Researcher: The target is a RelE family toxin from a Burkholderiaceae type II toxin-antitoxin system, and the binder is a 92-residue minibinder.

Target sequence: MKTCELKFHPVAKNEWYELDAEVRRQMKKKLGERLKNPHVKSARLRDMPGCFYKIKLKTVGYRLVYEVVGEDAEIVVWAIGKRERNQAYLSAKRRTDSVG

Starting design: QKKSKEEIFRELFLRNFRKRLLEEFSGGDLMKKYSKAKKKEKEEIEEEFGERIFRDIERDMEREYGGDLRDLRRYLRRRKRSIRRFLRDLFD

The two are predicted to dock like this:
Amino acid sequence: MKTCELKFHPVAKNEWYELDAEVRRQMKKKLGERLKNPHVKSARLRDMPGCFYKIKLKTVGYRLVYEVVGEDAEIVVWAIGKRERNQAYLSAKRRTDSVG
Amino acid sequence: QKKSKEEIFRELFLRNFRKRLLEEFSGGDLMKKYSKAKKKEKEEIEEEFGERIFRDIERDMEREYGGDLRDLRRYLRRRKRSIRRFLRDLFD
């Protein structure tokens, strides 16, 4: 069984290092599982011609989106973000200066 | 063996989708906005980013494809909803 190579989009790399140590540890564990078995049917972002998947850390509400690319089965992490039901968190994050 | 038209469109779409997604994630805060969104904001984000991403992909593919644009545009009409569904699925 081939192990996938792991690559990060630069923005996702920054988001990775911004994670709390505990959250990063949990995400790293899930990513490790996906590197061994990247095609998780229930996690697929469907209706796209590419192989895009999400990882959800249910207890802390974090999500990671990755793509499986190439015959060598590379995983490219596109984004890491927190889903918050709490309005306070959403307000704090909106104060960042990133505007496209 | 030559690639089918569908295969050509698929590869072209994926390449341009990756390019535009990279630009949105690099220059914007799409994932941050989407992860924080309430239902009303989510729909606005889906519409805004989905339309922008689609139009950019459409423009790029029409420039890159040397064949019959009617076939390409038919393929792209089916893909417009795919981008919105992709954005929605990020948080389901």
């Amino acid at each position: 069984m081939k192990t996938c190579e792991l690559k990060f989009h630069p923005v996702a790399k920054n988001e990775w290092y911004e994670l709390d140590a505990e959250v990063r540890r949990q995400m790293k564990k899930k990513l490790g599982e996906r590197l061994k078995n990247p095609h998780v049917k229930s996690a697929r972002l469907r209706d796209m011609p590419g192989c895009f998947y999400k990882i959800k850390l249910k207890t802390v509400g974090y999500r990671l989106v990755y793509e499986v690319v190439g015959e060598d089965a590379e995983i490219v992490v596109w984004a890491i973000g927190k889903r918050e039901r709490n309005q306070a968190y959403l307000s704090a994050k909106r104060r960042t200066d990133s505007v496209g | 063996q030559k690639k089918s038209k569908e295969e050509i469109f698929r590869e072209l779409f994926l390449r341009n989708f990756r390019k535009r997604l990279l630009e949105e994630f690099s220059g914007g805060d799409l994932m941050k906005k989407y992860s924080k969104a309430k239902k009303k904001e989510k729909e606005e984000i889906e519409e805004e980013f989905g339309e922008r991403i689609f139009r950019d992909i459409e423009r790029d593919m029409e420039r890159e494809y040397g064949g019959d644009l009617r076939d390409l545009r038919r393929y792209l009409r089916r893909r417009k909803r795919s981008i919105r569904r992709f954005l929605r699925d990020l948080f389901d």

How does the design sit on the toxin?

Modeller: All structures and binding outcomes here are computer predictions, judged by a model's score for the interface rather than measured. Binder helices 1 and 4 make most of the contacts. On helix 1, F13, L14 and F17 cover the target's M48, P49, G50 and F52, while R18, L21 and L22 gather around its W78. On helix 4, S82 and R85 meet target D47, F86 rests against target L45, M48 and F52, and the end of the chain hydrogen bonds to target K54, K56 and R63.

Researcher: What does L90Y do, near the end of helix 4?

Modeller: Predicted binding is improved, and this becomes the working design. Leucine touches target V65 and makes a backbone hydrogen bond to R63. Tyrosine gives up that bond but lies against L45, R63 and V65, so its broad ring probably fills the site better. The pose also shifts, bringing binder L14 and L21 onto target F52.

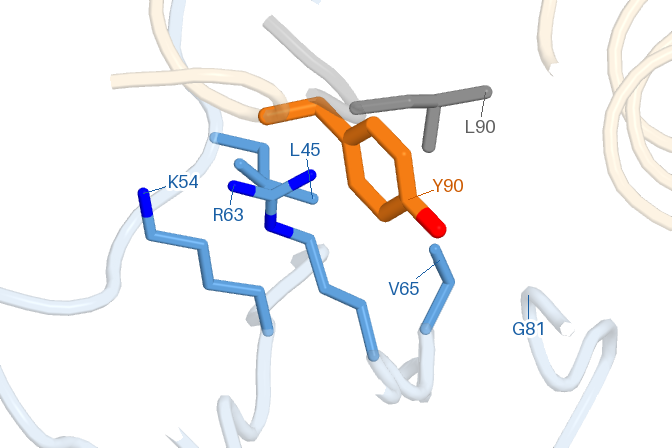
L90Y, with the old side chain in gray, the new one in orange and target residues, including L45, R63 and V65, in blue. The close-ups each come from a single predicted structure, whose polar contacts are dashed; the discussion ignores those that don't recur across predictions.

Researcher: What about R18L/I83F, on helices 1 and 4?

Modeller: There is a large predicted loss, and the binder can no longer be placed reliably. In the working design, R18 forms a salt bridge with target E67 and leans on W78, while I83 touches target M48. Leucine cannot keep the charge pair, and phenylalanine may crowd M48. Either swap could be responsible.

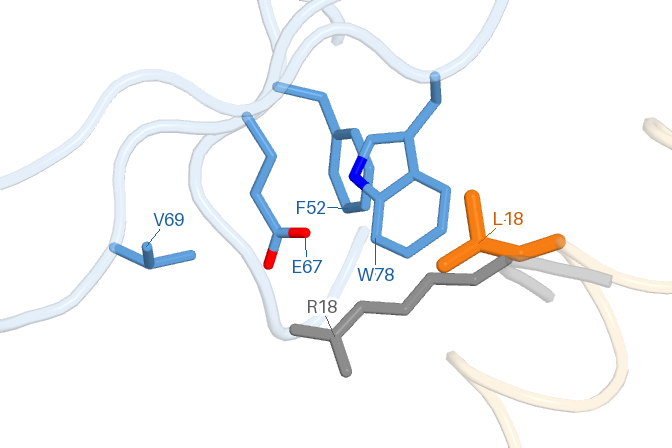
R18L, overlaid on the earlier pose, near target F52, E67 and W78.

Researcher: And F17I/F25I, in helix 1 and the loop after it?

Modeller: That variant is inferior by the score. Binder residue 17 keeps target M48 but trades F52 for P49, and residue 25 settles onto target A79. Nearby, binder F13 loses target M48, and binder L21 loses both F52 and W78. The shorter, branched side chains may support helix 1 less well than the rings do.

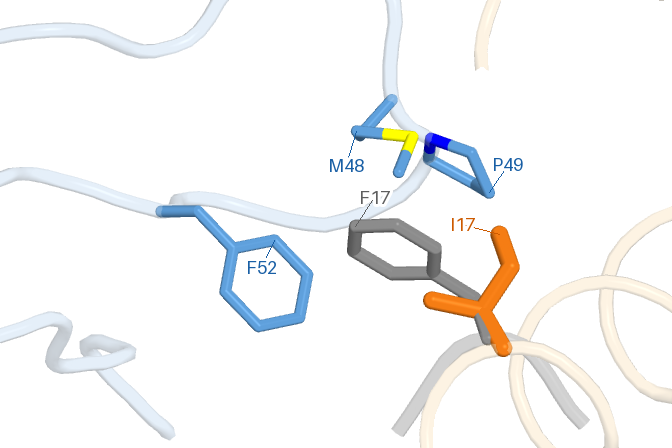
F17I beside target M48, P49 and F52.

Researcher: How does F25W/F91W fare?

Modeller: The predicted effect is strongly negative, with no dependable pose. Binder F25 only grazes target A79, I80 and G81, and F91, on helix 4, only brushes target R63. Light contact need not mean spare room, and one or both tryptophans may be too bulky.

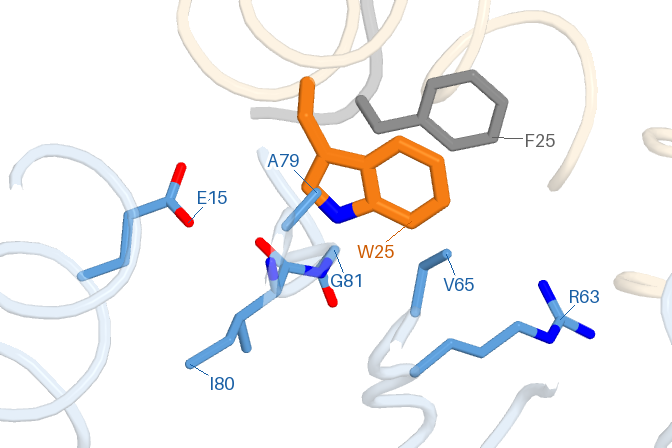
F25W, overlaid on the earlier pose, with target E15, A79, I80 and G81.

Researcher: What happens with D92N, at the binder's C-terminus?

Modeller: Predicted binding is essentially unchanged, so the swap is not kept. D92 makes backbone hydrogen bonds to target K54 and K56, whereas asparagine hardly reaches them. Binder I83 also slips off target M48. Neither those contacts nor the side chain's negative charge appears to count for much.

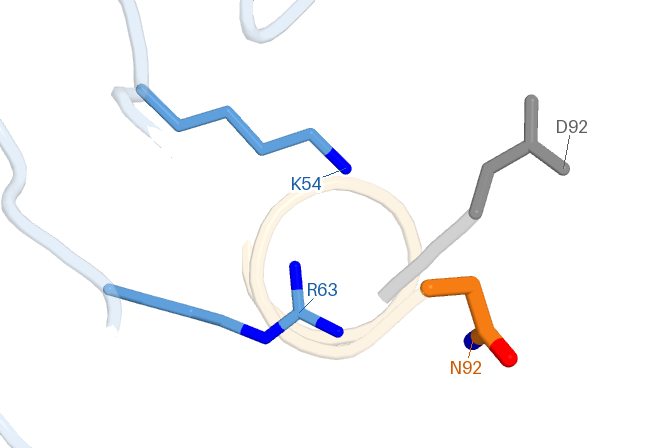
D92N near target K54 and R63.

Researcher: And R79M/Y90L, both on helix 4?

Modeller: Predicted binding is reduced. Methionine keeps R79's contact with target P49 but loses its hydrogen bond to the D47 backbone. Leucine at 90 recovers the backbone bond to target R63 and gives up the packing against L45 and R63. Since L90Y alone is a gain, undoing it probably explains at least part of this loss.

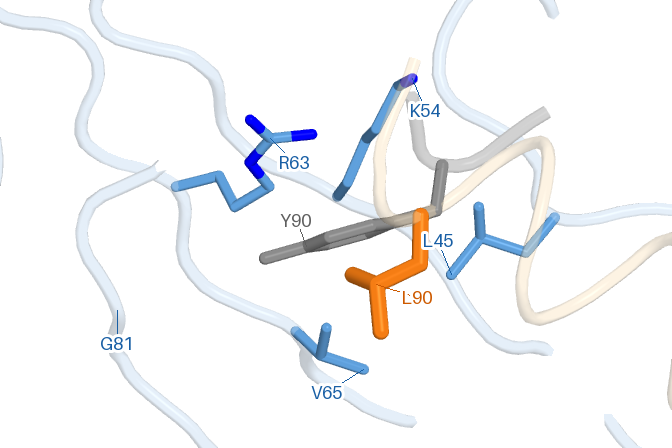
Y90L among target L45, R63 and V65.

Researcher: What comes of L22A/D92R?

Modeller: It brings a predicted gain, and both swaps join Y90 in the working design. On helix 1, alanine keeps L22's contact with target H9 but no longer reaches W78. Arginine at 92 only skims target K54 and K56, where aspartate makes backbone hydrogen bonds. These thinner contacts do not explain the gain, and neither swap can take the credit alone.

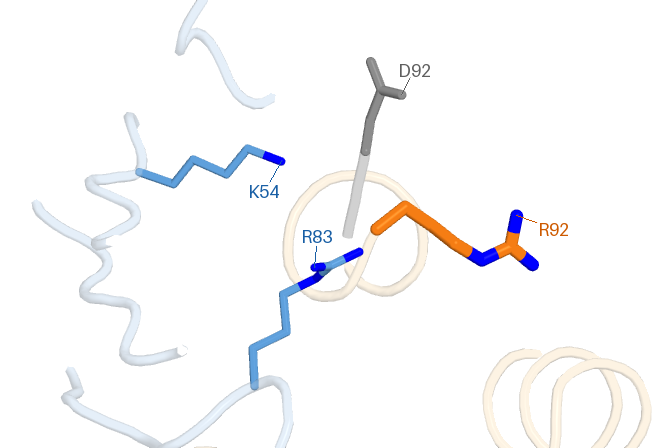
D92R near target K54 and R83.

Researcher: How about L30F/F91L?

Modeller: This variant is superior by the score, and both swaps carry forward. Binder residue 30, on helix 2, has no lasting target contact in either form. At 91, packing against target R63 gives way to a backbone hydrogen bond with it. Elsewhere, binder S26 gains a hydrogen bond to the target's I80 backbone and binder S82 nestles against D47, while binder M31 leaves G81. The benefit may come indirectly, through small adjustments in seating.

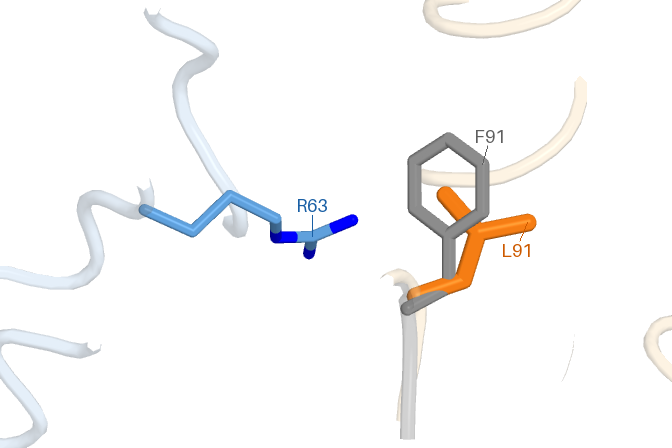
F91L next to target R63.

Researcher: What does S82D do on helix 4?

Modeller: The predicted effect is about neutral, and serine stays. Aspartate still touches target D47 but loses serine's hydrogen bond to its backbone. Two neighbouring acids might be expected to repel, yet no clear penalty appears, so this position seems to have some tolerance.

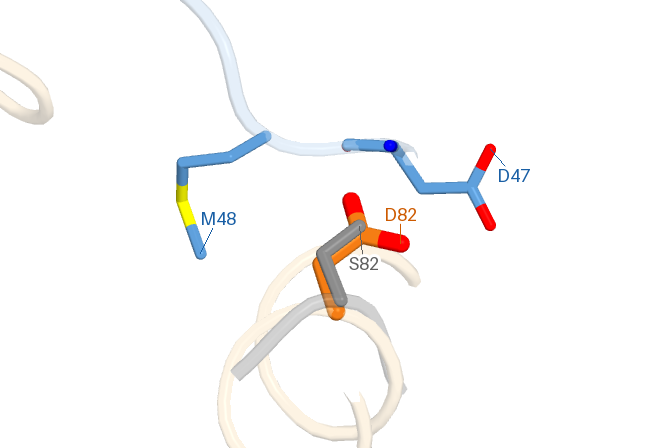
S82D beside target D47 and M48.

Researcher: And F25M/Y90Q?

Modeller: Predicted binding is sharply reduced, and the binder's placement becomes uncertain. In the working design, Y90 spans target L45, R63, L64 and V65, while F25 lightly touches target A79 and G81. Flexible, polar glutamine is probably a poor substitute for a ring on that largely nonpolar patch, although the methionine may contribute too.

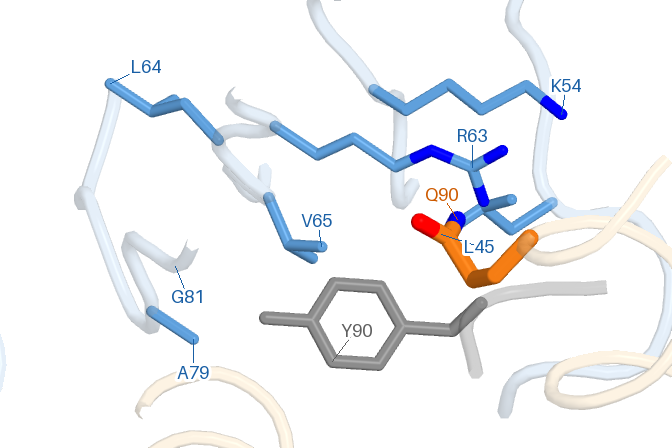
Y90Q with target L45, R63, L64 and V65.

Researcher: What is the result of F13I/S26N?

Modeller: A large predicted loss, leaving no trustworthy pose. F13, on binder helix 1, covers target M48 and P49. S26, in the following loop, touches target E15 and hydrogen bonds to the I80 backbone. Isoleucine lacks the flat face that suits packing on proline, and asparagine may be too long to reproduce serine's bond, but their effects cannot be separated.

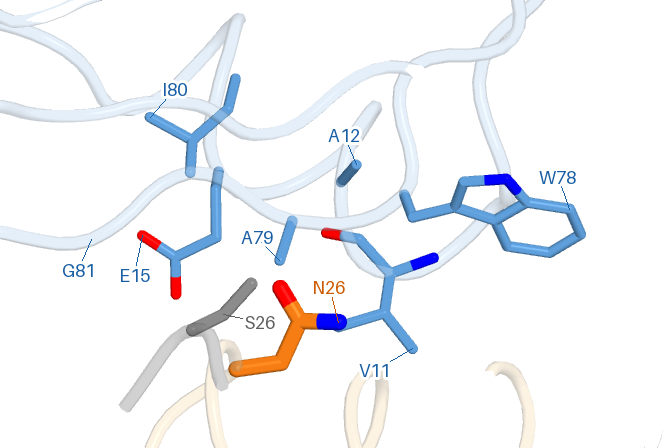
S26N, overlaid on the earlier pose, near target V11, E15 and I80.

Researcher: How does S26A/R79Q compare with the working design?

Modeller: It is inferior by the score. Alanine touches target V11 and E15 but has no hydroxyl to bond with the I80 backbone. Glutamine at 79 keeps only a trace of arginine's contact with target P49. The missing hydrogen bond is a plausible cause, though this pair does not isolate it.

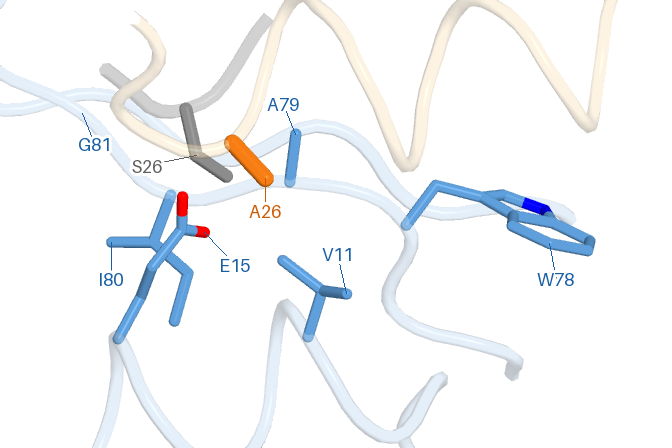
S26A beside target V11, E15 and I80.

Researcher: What about F13M/A22Y, both on helix 1?

Modeller: The predicted effect is heavily negative, and no convincing arrangement emerges. Methionine replaces the ring lying over target M48 and P49 with a flexible chain, while tyrosine adds considerable bulk beside target H9. Lost packing, crowding or both could be at work. Both variants that replace binder F13 do badly, but each carries another swap.

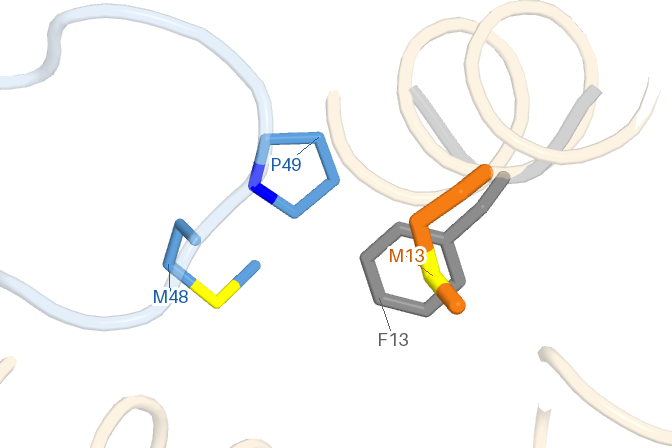
F13M, overlaid on the earlier pose, with target M48 and P49.

Researcher: And R79K on its own?

Modeller: Predicted binding is about unchanged, so arginine remains. Lysine keeps the positive charge but scarcely meets target P49. Close packing there seems dispensable, which points tentatively to S26A in the S26A/R79Q loss. Glutamine also removes the charge, however, so that question stays open.

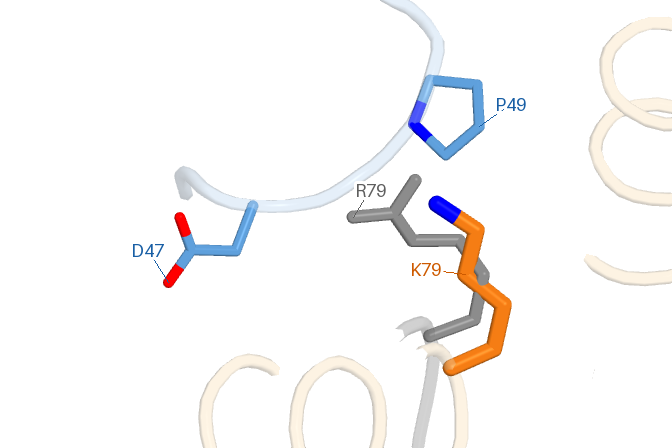
R79K near target D47 and P49.

Researcher: What does R10A/F17L do on helix 1?

Modeller: That variant is far inferior by the score, and it adopts a different pose. R10 rests on target P49, whereas alanine only brushes P49 and G50. Binder residue 17 leaves target M48 and F52 and turns up against W78. Both variants lacking F17 lose its contact with F52, suggesting that the ring helps position the helix, though neither changes it alone.

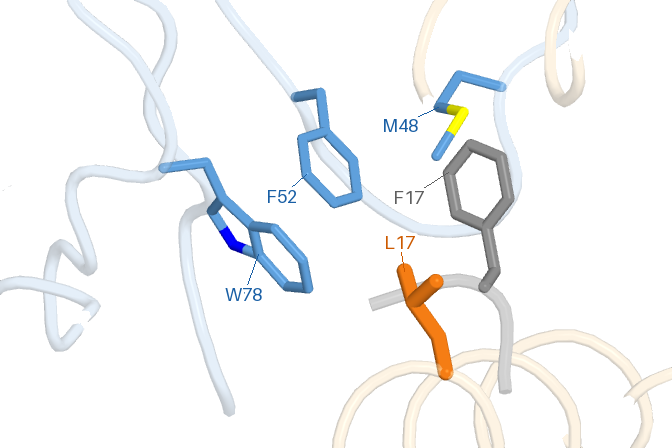
F17L with target M48, F52 and W78.

Researcher: And R18K/A22R, on the same helix?

Modeller: Predicted binding is greatly reduced, with no reliable pose to inspect. Lysine keeps R18's charge but may not match its reach to target E67 or its packing on W78. Arginine at 22 puts a long, charged side chain where alanine meets target H9. Either could unsettle this end of the helix.

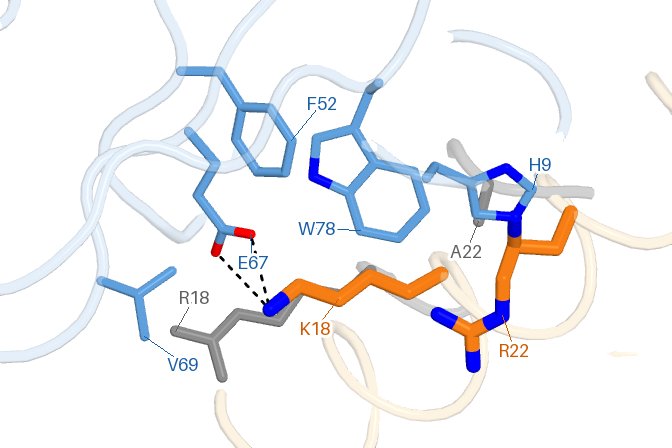
R18K/A22R, overlaid on the earlier pose, near target H9, E67 and W78.

Researcher: Which design is best overall?

Modeller: The one carrying L22A/L30F/L90Y/F91L/D92R. Its predicted binding is greatly improved over the start, and its interface is modelled with confidence.

Final design: QKKSKEEIFRELFLRNFRKRLAEEFSGGDFMKKYSKAKKKEKEEIEEEFGERIFRDIERDMEREYGGDLRDLRRYLRRRKRSIRRFLRDYLR

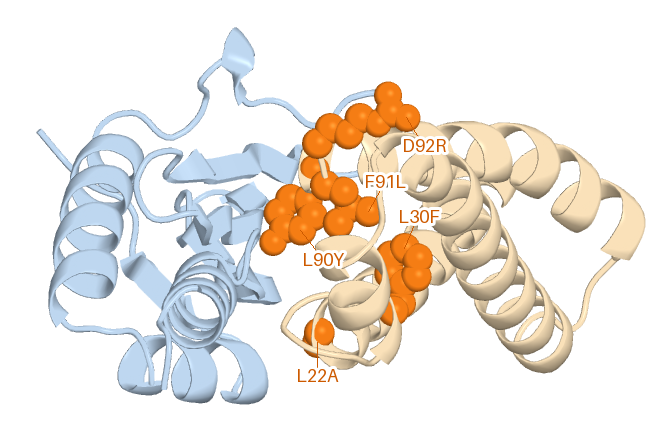
The final complex, with the target in pale blue, the binder in pale orange and side chains that differ from the start as orange spheres.

Researcher: So what does this target want from a binder?

Modeller: The predictions favor aromatic and other nonpolar side chains over the target's L45, M48, P49, F52, V65 and W78. The binder supplies F13, L14, F17 and L21 from helix 1, and F86 and Y90 from helix 4. Tyrosine at 90 has the clearest support, because its gain comes from a single swap. The case for rings at 13 and 17 rests on paired swaps, and that for 14, 21 and 86 on contacts alone.

Around that core, the favored design has arginine at 18 pairing with target E67, arginine at 85 pairing with target D47, serine at 26 bonding to the target's I80 backbone, and a small residue at 22 beside target H9. Binder positions 79, 82 and 92 each tolerate a polar replacement.

The predictions argue against stripping the core rings, replacing R18 or S26, putting tyrosine or arginine at 22, or exchanging F25 despite its light contact. All those warnings, except the preference for tyrosine over leucine at 90, come from paired swaps, so they mark likely risks rather than individual causes.